The target is an HTH cro/C1-type domain-containing protein from Lactobacillaceae.

Target sequence: MEVIDTLATLHAERLKQGLSQRELADRIGMKQPQLAKIERLDSVPSFATLNRYAAGLGLKLKLSVIA

Starting nanobody (the binder), numbered sequentially: QVQLVESGGGLVQAGGSLRLSCAVSGRLSSNYIGGWFRQAPGKEREFVATIIGRSGKTLYADSVKGRFTISRDTAKNMVFLQMNSLKIEDTALYYCAVIPFGLGGGSGGYGDGDYWGQGTQVTVSS

All structures and binding effects described here are computed predictions rather than laboratory measurements.

If the starting nanobody, our initial template, acquires Ile99Val in CDR3, which way does predicted binding move?

Result: Sharply downward. Ile99 lightly touches the target's His11 and Leu15, while the mutant, one methylene smaller, cannot be placed reliably. Such faint contacts hardly explain so large a loss.

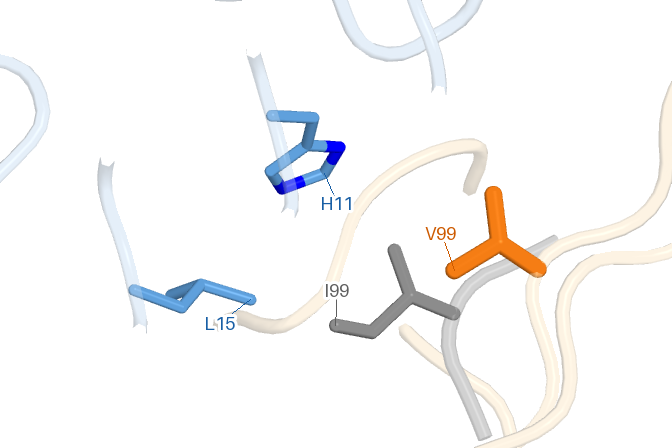
Ile99Val near target His11 and Leu15, with the old side chain gray, the new one orange and target residues blue. These views use one predicted model apiece and draw its polar contacts as dashes; the text counts only contacts that most of the models share.

Does predicted binding fall after Phe101Asp and Asp112Phe in CDR3?

Result: Yes, steeply, and no dependable pose emerges. Phe101 lies against the target's Ile4, Ala8 and Leu41, a nonpolar patch ill suited to a carboxylate. Asp112 grazes the target's Arg14, Ser20 and Gln21, polar surroundings for a phenyl ring. Either substitution could be responsible.

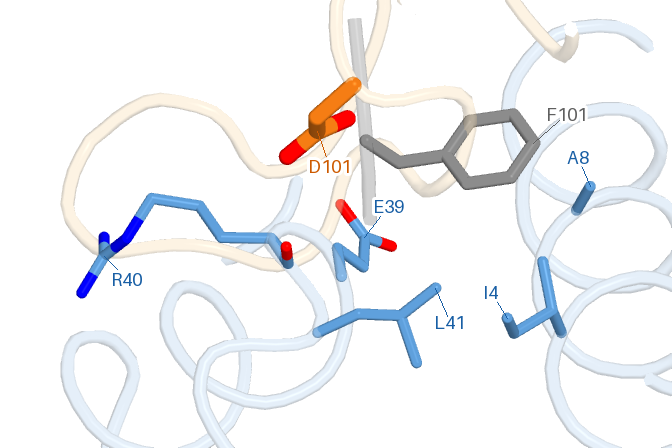
Phe101Asp, laid onto the template's pose, with target Ile4, Ala8, Glu39, Arg40 and Leu41.

Does Tyr110Asn in CDR3 bring stronger predicted binding than the template's?

Result: Yes, and this mutant becomes the template. Tyr110 only brushes the target's Gln21 and Asn110 has no lasting contact, so the contacts leave the gain unexplained.

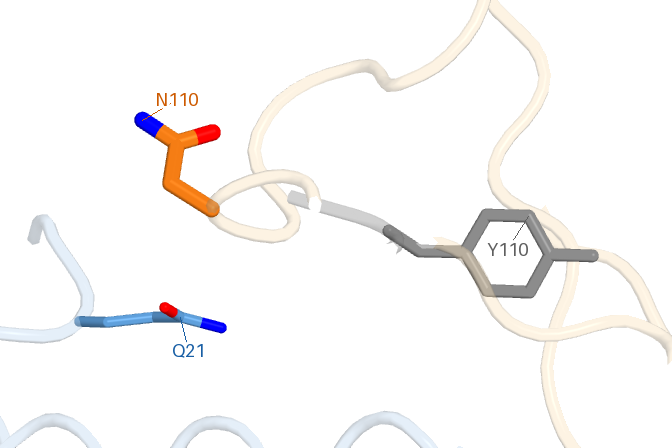
Tyr110Asn near target Gln21, with the old binder laid onto the new pose.

Is Gly111Tyr in CDR3 predicted to enhance affinity, reduce it or leave it alone?

Result: It is about neutral, so the template stays. Gly111 skims the target's Gln21, whereas Tyr111 rests against its Arg40. Aromatic rings pair well with arginine, but an added contact need not bring a net gain.

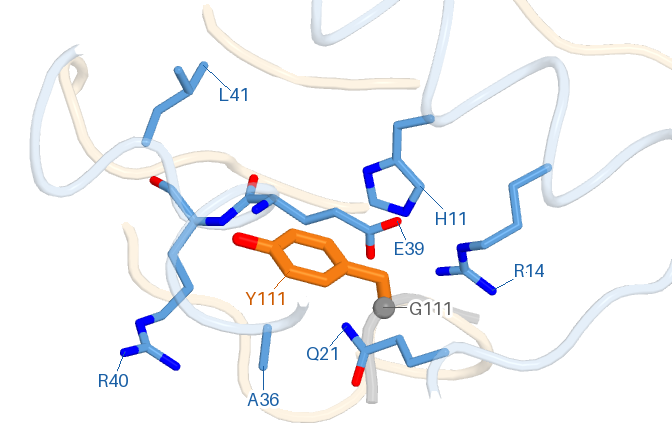
Gly111Tyr with target His11, Arg14, Gln21, Ala36, Glu39, Arg40 and Leu41.

Is Ile99Val bad news for binding now that the template carries Asn110?

Result: Yes, predicted binding suffers. Valine keeps a faint touch on the target's His11 but loses its Leu15, suggesting that isoleucine's extra reach is useful.

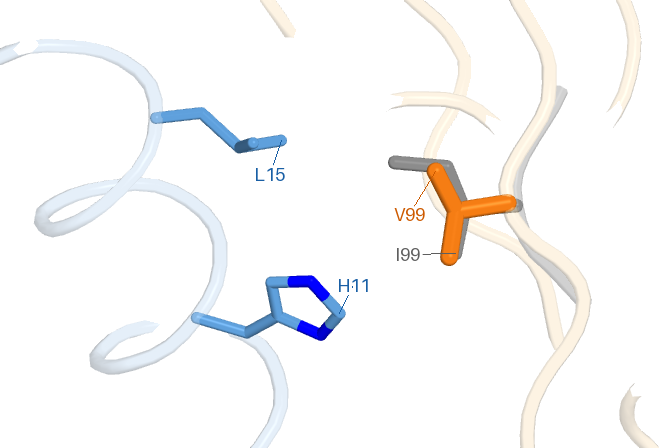
Ile99Val beside target His11 and Leu15.

Do Asn31Phe in CDR1 and Phe101Leu in CDR3 together favor or disfavor predicted binding?

Result: Neither, it seems, and the template stands. Phe31 loses asparagine's light touch on the target's Ile4, and Leu101 keeps only Leu41 of the Ile4, Ala8 and Leu41 patch. Binder Arg54 trades target Met1 for a salt bridge to Glu2, and binder Ile99 settles against target His11, perhaps compensating.

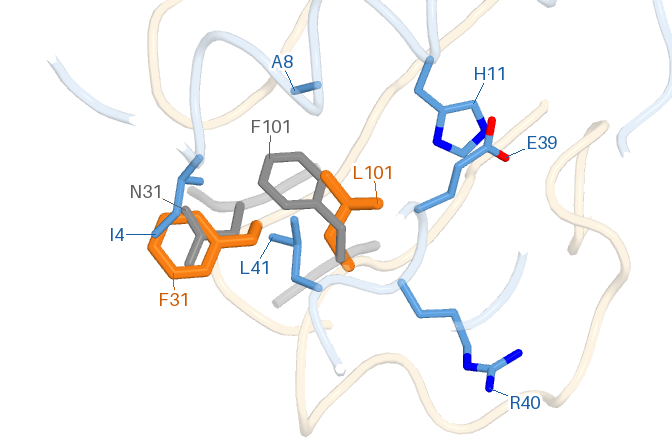
Phe101Leu and Asn31Phe with target Ile4, Ala8, His11, Glu39, Arg40 and Leu41.

Where does predicted binding go if CDR2 acquires Arg54Ile and Leu59Val?

Result: Far downward. Ile54 still meets the target's Met1 but cannot keep arginine's salt bridge to Asp5, which binder Ser55 and Lys57 engage instead. The shorter Val59 lies against target Ala12 and Lys16 rather than Ala12 and Glu13. A poorer fit along this helix may contribute, but neither substitution is tested alone.

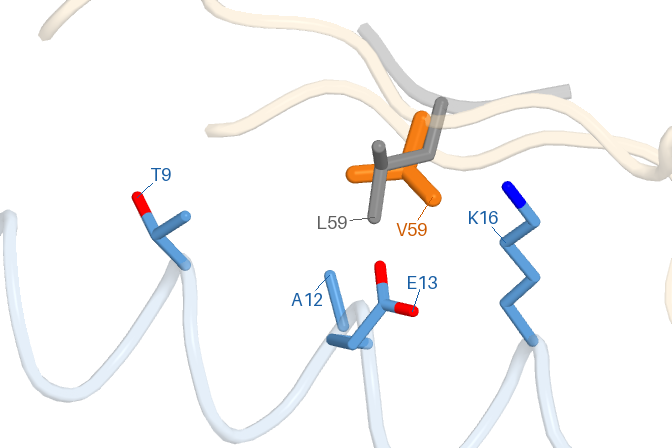
Leu59Val with target Thr9, Ala12, Glu13 and Lys16.

Does predicted binding drop when Asn31Phe is paired with Ile99Val?

Result: Yes, it drops. Phe31 finds no stable partner, and binder Phe101 loses the target's Ile4. Val99 presses on target His11 but misses Leu15. Valine is the likelier cause, since it also sets this template back by itself.

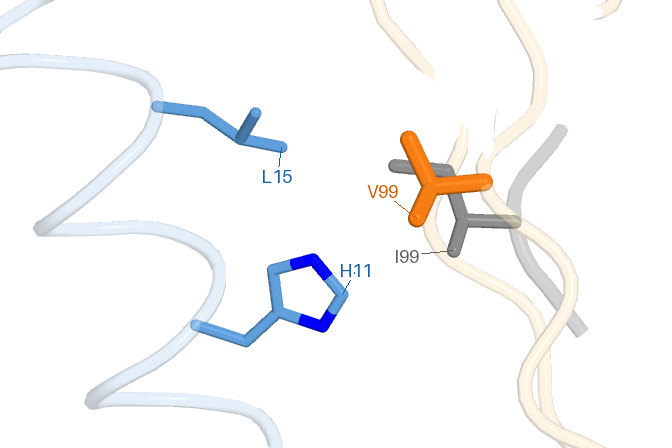
Ile99Val with target His11 and Leu15.

Do Pro100Asp and Phe101Leu in CDR3 strengthen predicted binding?

Result: Yes, and both enter the template. Position 100 has no lasting target contact before or after, and Leu101 again retains only target Leu41. Binder Ile99 sits more firmly on target His11, but the Arg54 salt bridge to target Asp5 and the Gly102 backbone hydrogen bond to target Arg40 disappear. Replacing proline may let the loop settle differently, though the contacts do not establish why the pair helps.

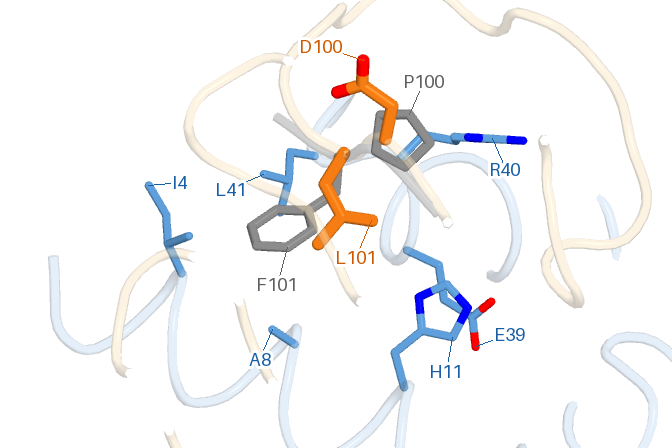
Phe101Leu and Pro100Asp with target Ile4, Ala8, His11, Glu39, Arg40 and Leu41.

How would you classify the predicted effect of Ser55Arg in CDR2 with Asp114Tyr in CDR3?

Result: Strongly affinity-reducing, with no credible pose. Ser55 only grazes the target's Asp5, and Asp114 has no steady partner on the target. Both replacements are bulky and alter charge, but the cause remains unresolved.

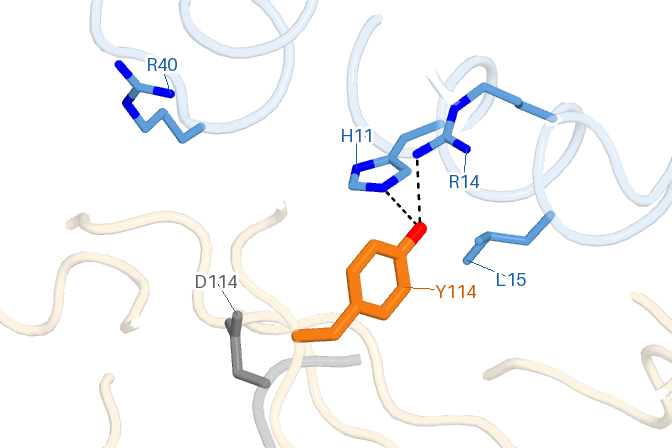
Asp114Tyr with target His11, Arg14, Leu15 and Arg40.

Are Ile52Val in CDR2 and Asn110Arg in CDR3 bad news for predicted binding?

Result: Yes, very. Ile52 covers the target's Ala8 and Thr9, while valine reaches only Ala8. Arg110 loses asparagine's light contacts with target Arg14 and Gln21, possibly through repulsion from Arg14. Binder Arg54 gains bonds to target Met1 and Asp5, and binder Leu101 reaches target Ala8, without rescuing the mutant.

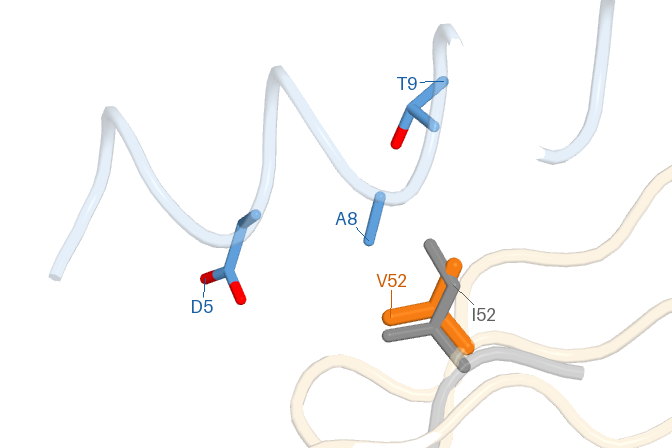
Ile52Val with target Asp5, Ala8 and Thr9.

Does predicted binding benefit or suffer from Arg54Ser in CDR2 with Ser107Thr in CDR3?

Result: Neither appreciably, so the template is kept. Ser54 lets go of the target's Met1, and Thr107 loses a faint contact with its Arg40. Binder Ser55 hydrogen-bonds to target Asp5 and binder Lys57 forms a salt bridge with it, which may offset those losses.

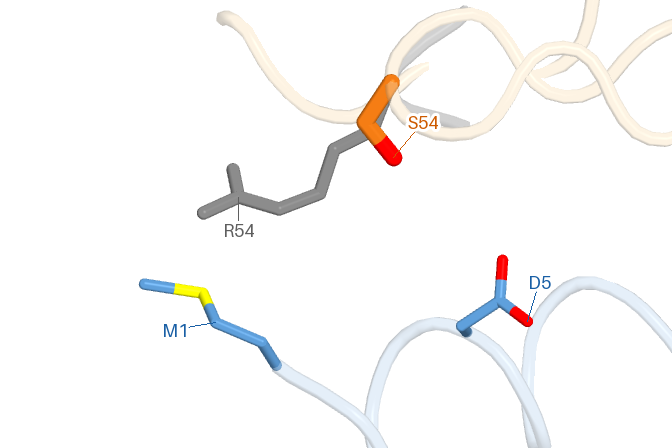
Arg54Ser with target Met1 and Asp5.

Which way does Gly104Asn in CDR3 move predicted binding?

Result: Probably nowhere, and the template is unchanged. Gly104 has no regular target contact, and Asn104 merely brushes the target's Arg40 and Asp42, apparently too lightly to matter.

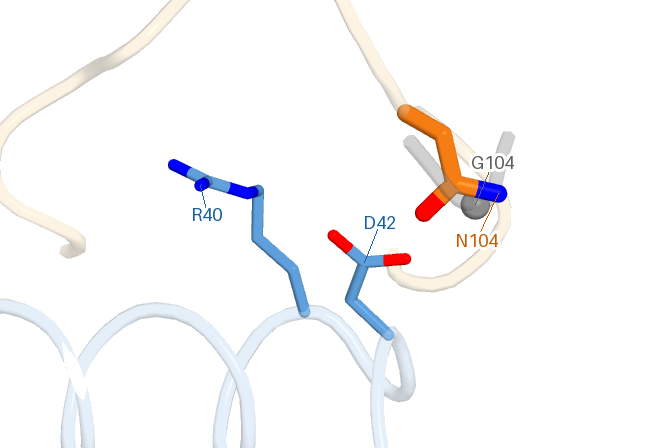
Gly104Asn near target Arg40 and Asp42.

Does predicted binding decline after Ile99Asn and Gly106Arg in CDR3?

Result: Yes. Asn99 stays against the target's His11 and adds a hydrogen bond to it, while position 106 remains unengaged. Binder Asn31, Ile33 and Arg54 gain contacts with target Leu41, Ala12 and Asp5 respectively, but binder Asp112 loses target Leu15. A hydrogen bond may not repay the loss of nonpolar bulk at 99, although Arg106 could also be responsible.

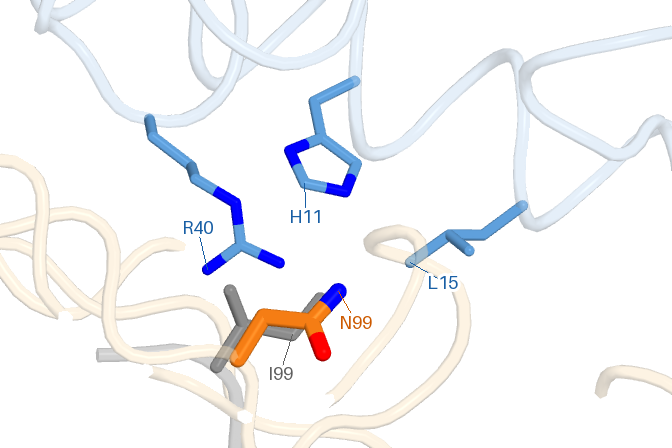
Ile99Asn with target His11, Leu15 and Arg40.

Do Gly106Arg and Asp114Ser in CDR3 yield stronger predicted binding?

Result: No, it weakens. Neither position holds the target before or after, yet binder Gly111 loses its backbone hydrogen bonds to target His11 and Arg14, and binder Asp112 its salt bridge to Arg14. Binder Leu101 does gain target Ala8. Lost glycine flexibility or a more positive charge may disturb the loop.

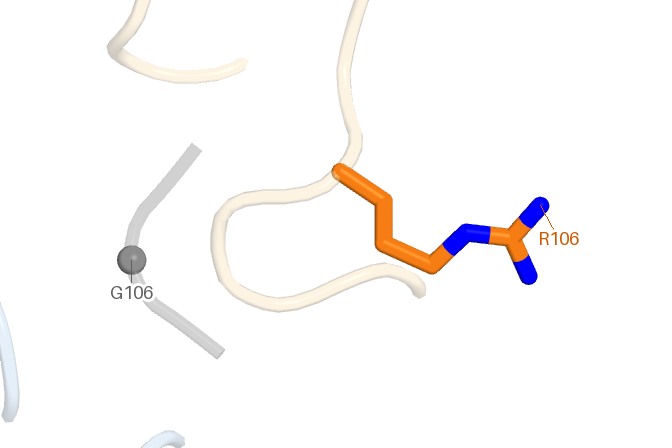
Gly106Arg, with the old binder laid onto the new pose and no target residue close enough to draw.

Are Asn31Phe in CDR1 and Gly53Ser in CDR2 together predicted to enhance affinity, reduce it or leave it alone?

Result: They enhance it, and both are kept. Asn31 only skims the target's Ile4 and Leu41, whereas Phe31 lies against both and Ala8. Position 53 has no steady contact either way, but neighboring Arg54 now rests on target Ile4 and Asp5 and regains its salt bridge to Asp5. Phe31 covers the patch once held by Phe101, a plausible benefit, but it fails to engage in earlier mutants, so Ser53 or the altered CDR3 may be needed.

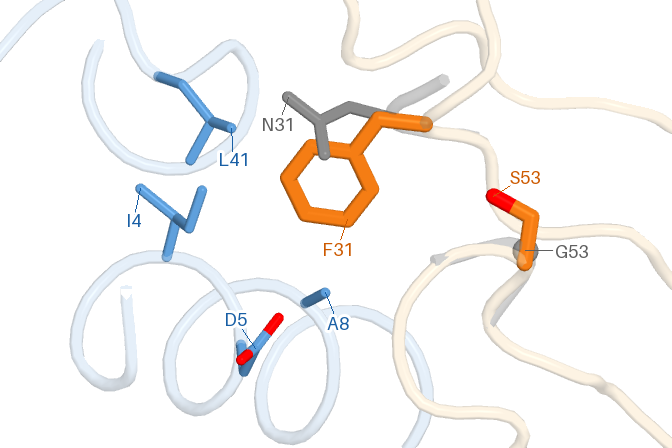
Asn31Phe and Gly53Ser with target Ile4, Asp5, Ala8 and Leu41.

This mutant is the best overall, combining Asn31Phe, Gly53Ser, Pro100Asp, Phe101Leu and Tyr110Asn. Its interface is confidently modelled, and its predicted binding is far better than the starting nanobody's.

Final sequence: QVQLVESGGGLVQAGGSLRLSCAVSGRLSSFYIGGWFRQAPGKEREFVATIISRSGKTLYADSVKGRFTISRDTAKNMVFLQMNSLKIEDTALYYCAVIDLGLGGGSGGNGDGDYWGQGTQVTVSS

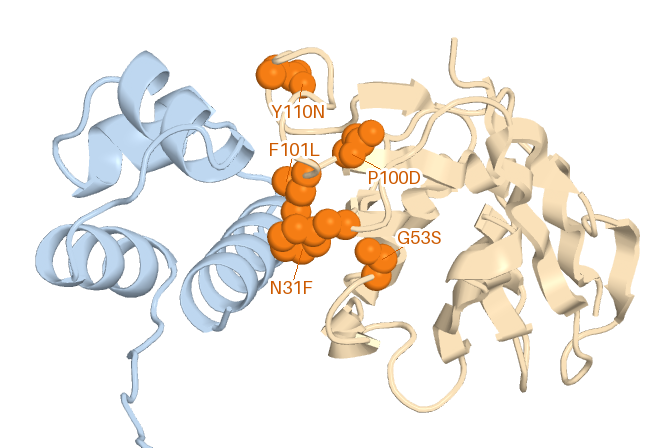
The final complex, with the target pale blue, the binder pale orange and side chains that differ from the start as orange spheres.

The predictions favor nonpolar side chains along the target's helix from Ile4 to Lys16. Binder Phe31 covers target Ile4, Ala8 and nearby Leu41, and binder Ile52 covers Ala8 and Thr9. Binder Ile33 and Ile99 meet target His11, binder Leu59 meets Ala12 and Glu13, and framework Phe47 meets Leu15 and Lys16.

They also favor complementary polar partners. Target Asp5 pairs with binder Arg54, though Lys57 can apparently stand in. Target Lys16 pairs with binder Asp62 and the Tyr60 backbone, and target Arg14 with binder Asp112. The binder's Gly111 backbone hydrogen-bonds to target His11 and Arg14.

The clearest thing to avoid is shortening binder Ile99 to valine. Shortening Ile52 or Leu59, reversing the polarity of 101 and 112, replacing Asp114, and adding arginine at 55, 106 or 110 also accompany predicted losses, but only in paired substitutions. Extra contacts with target Arg40 bring no evident gain, while a small polar residue at binder position 110 is favored over tyrosine.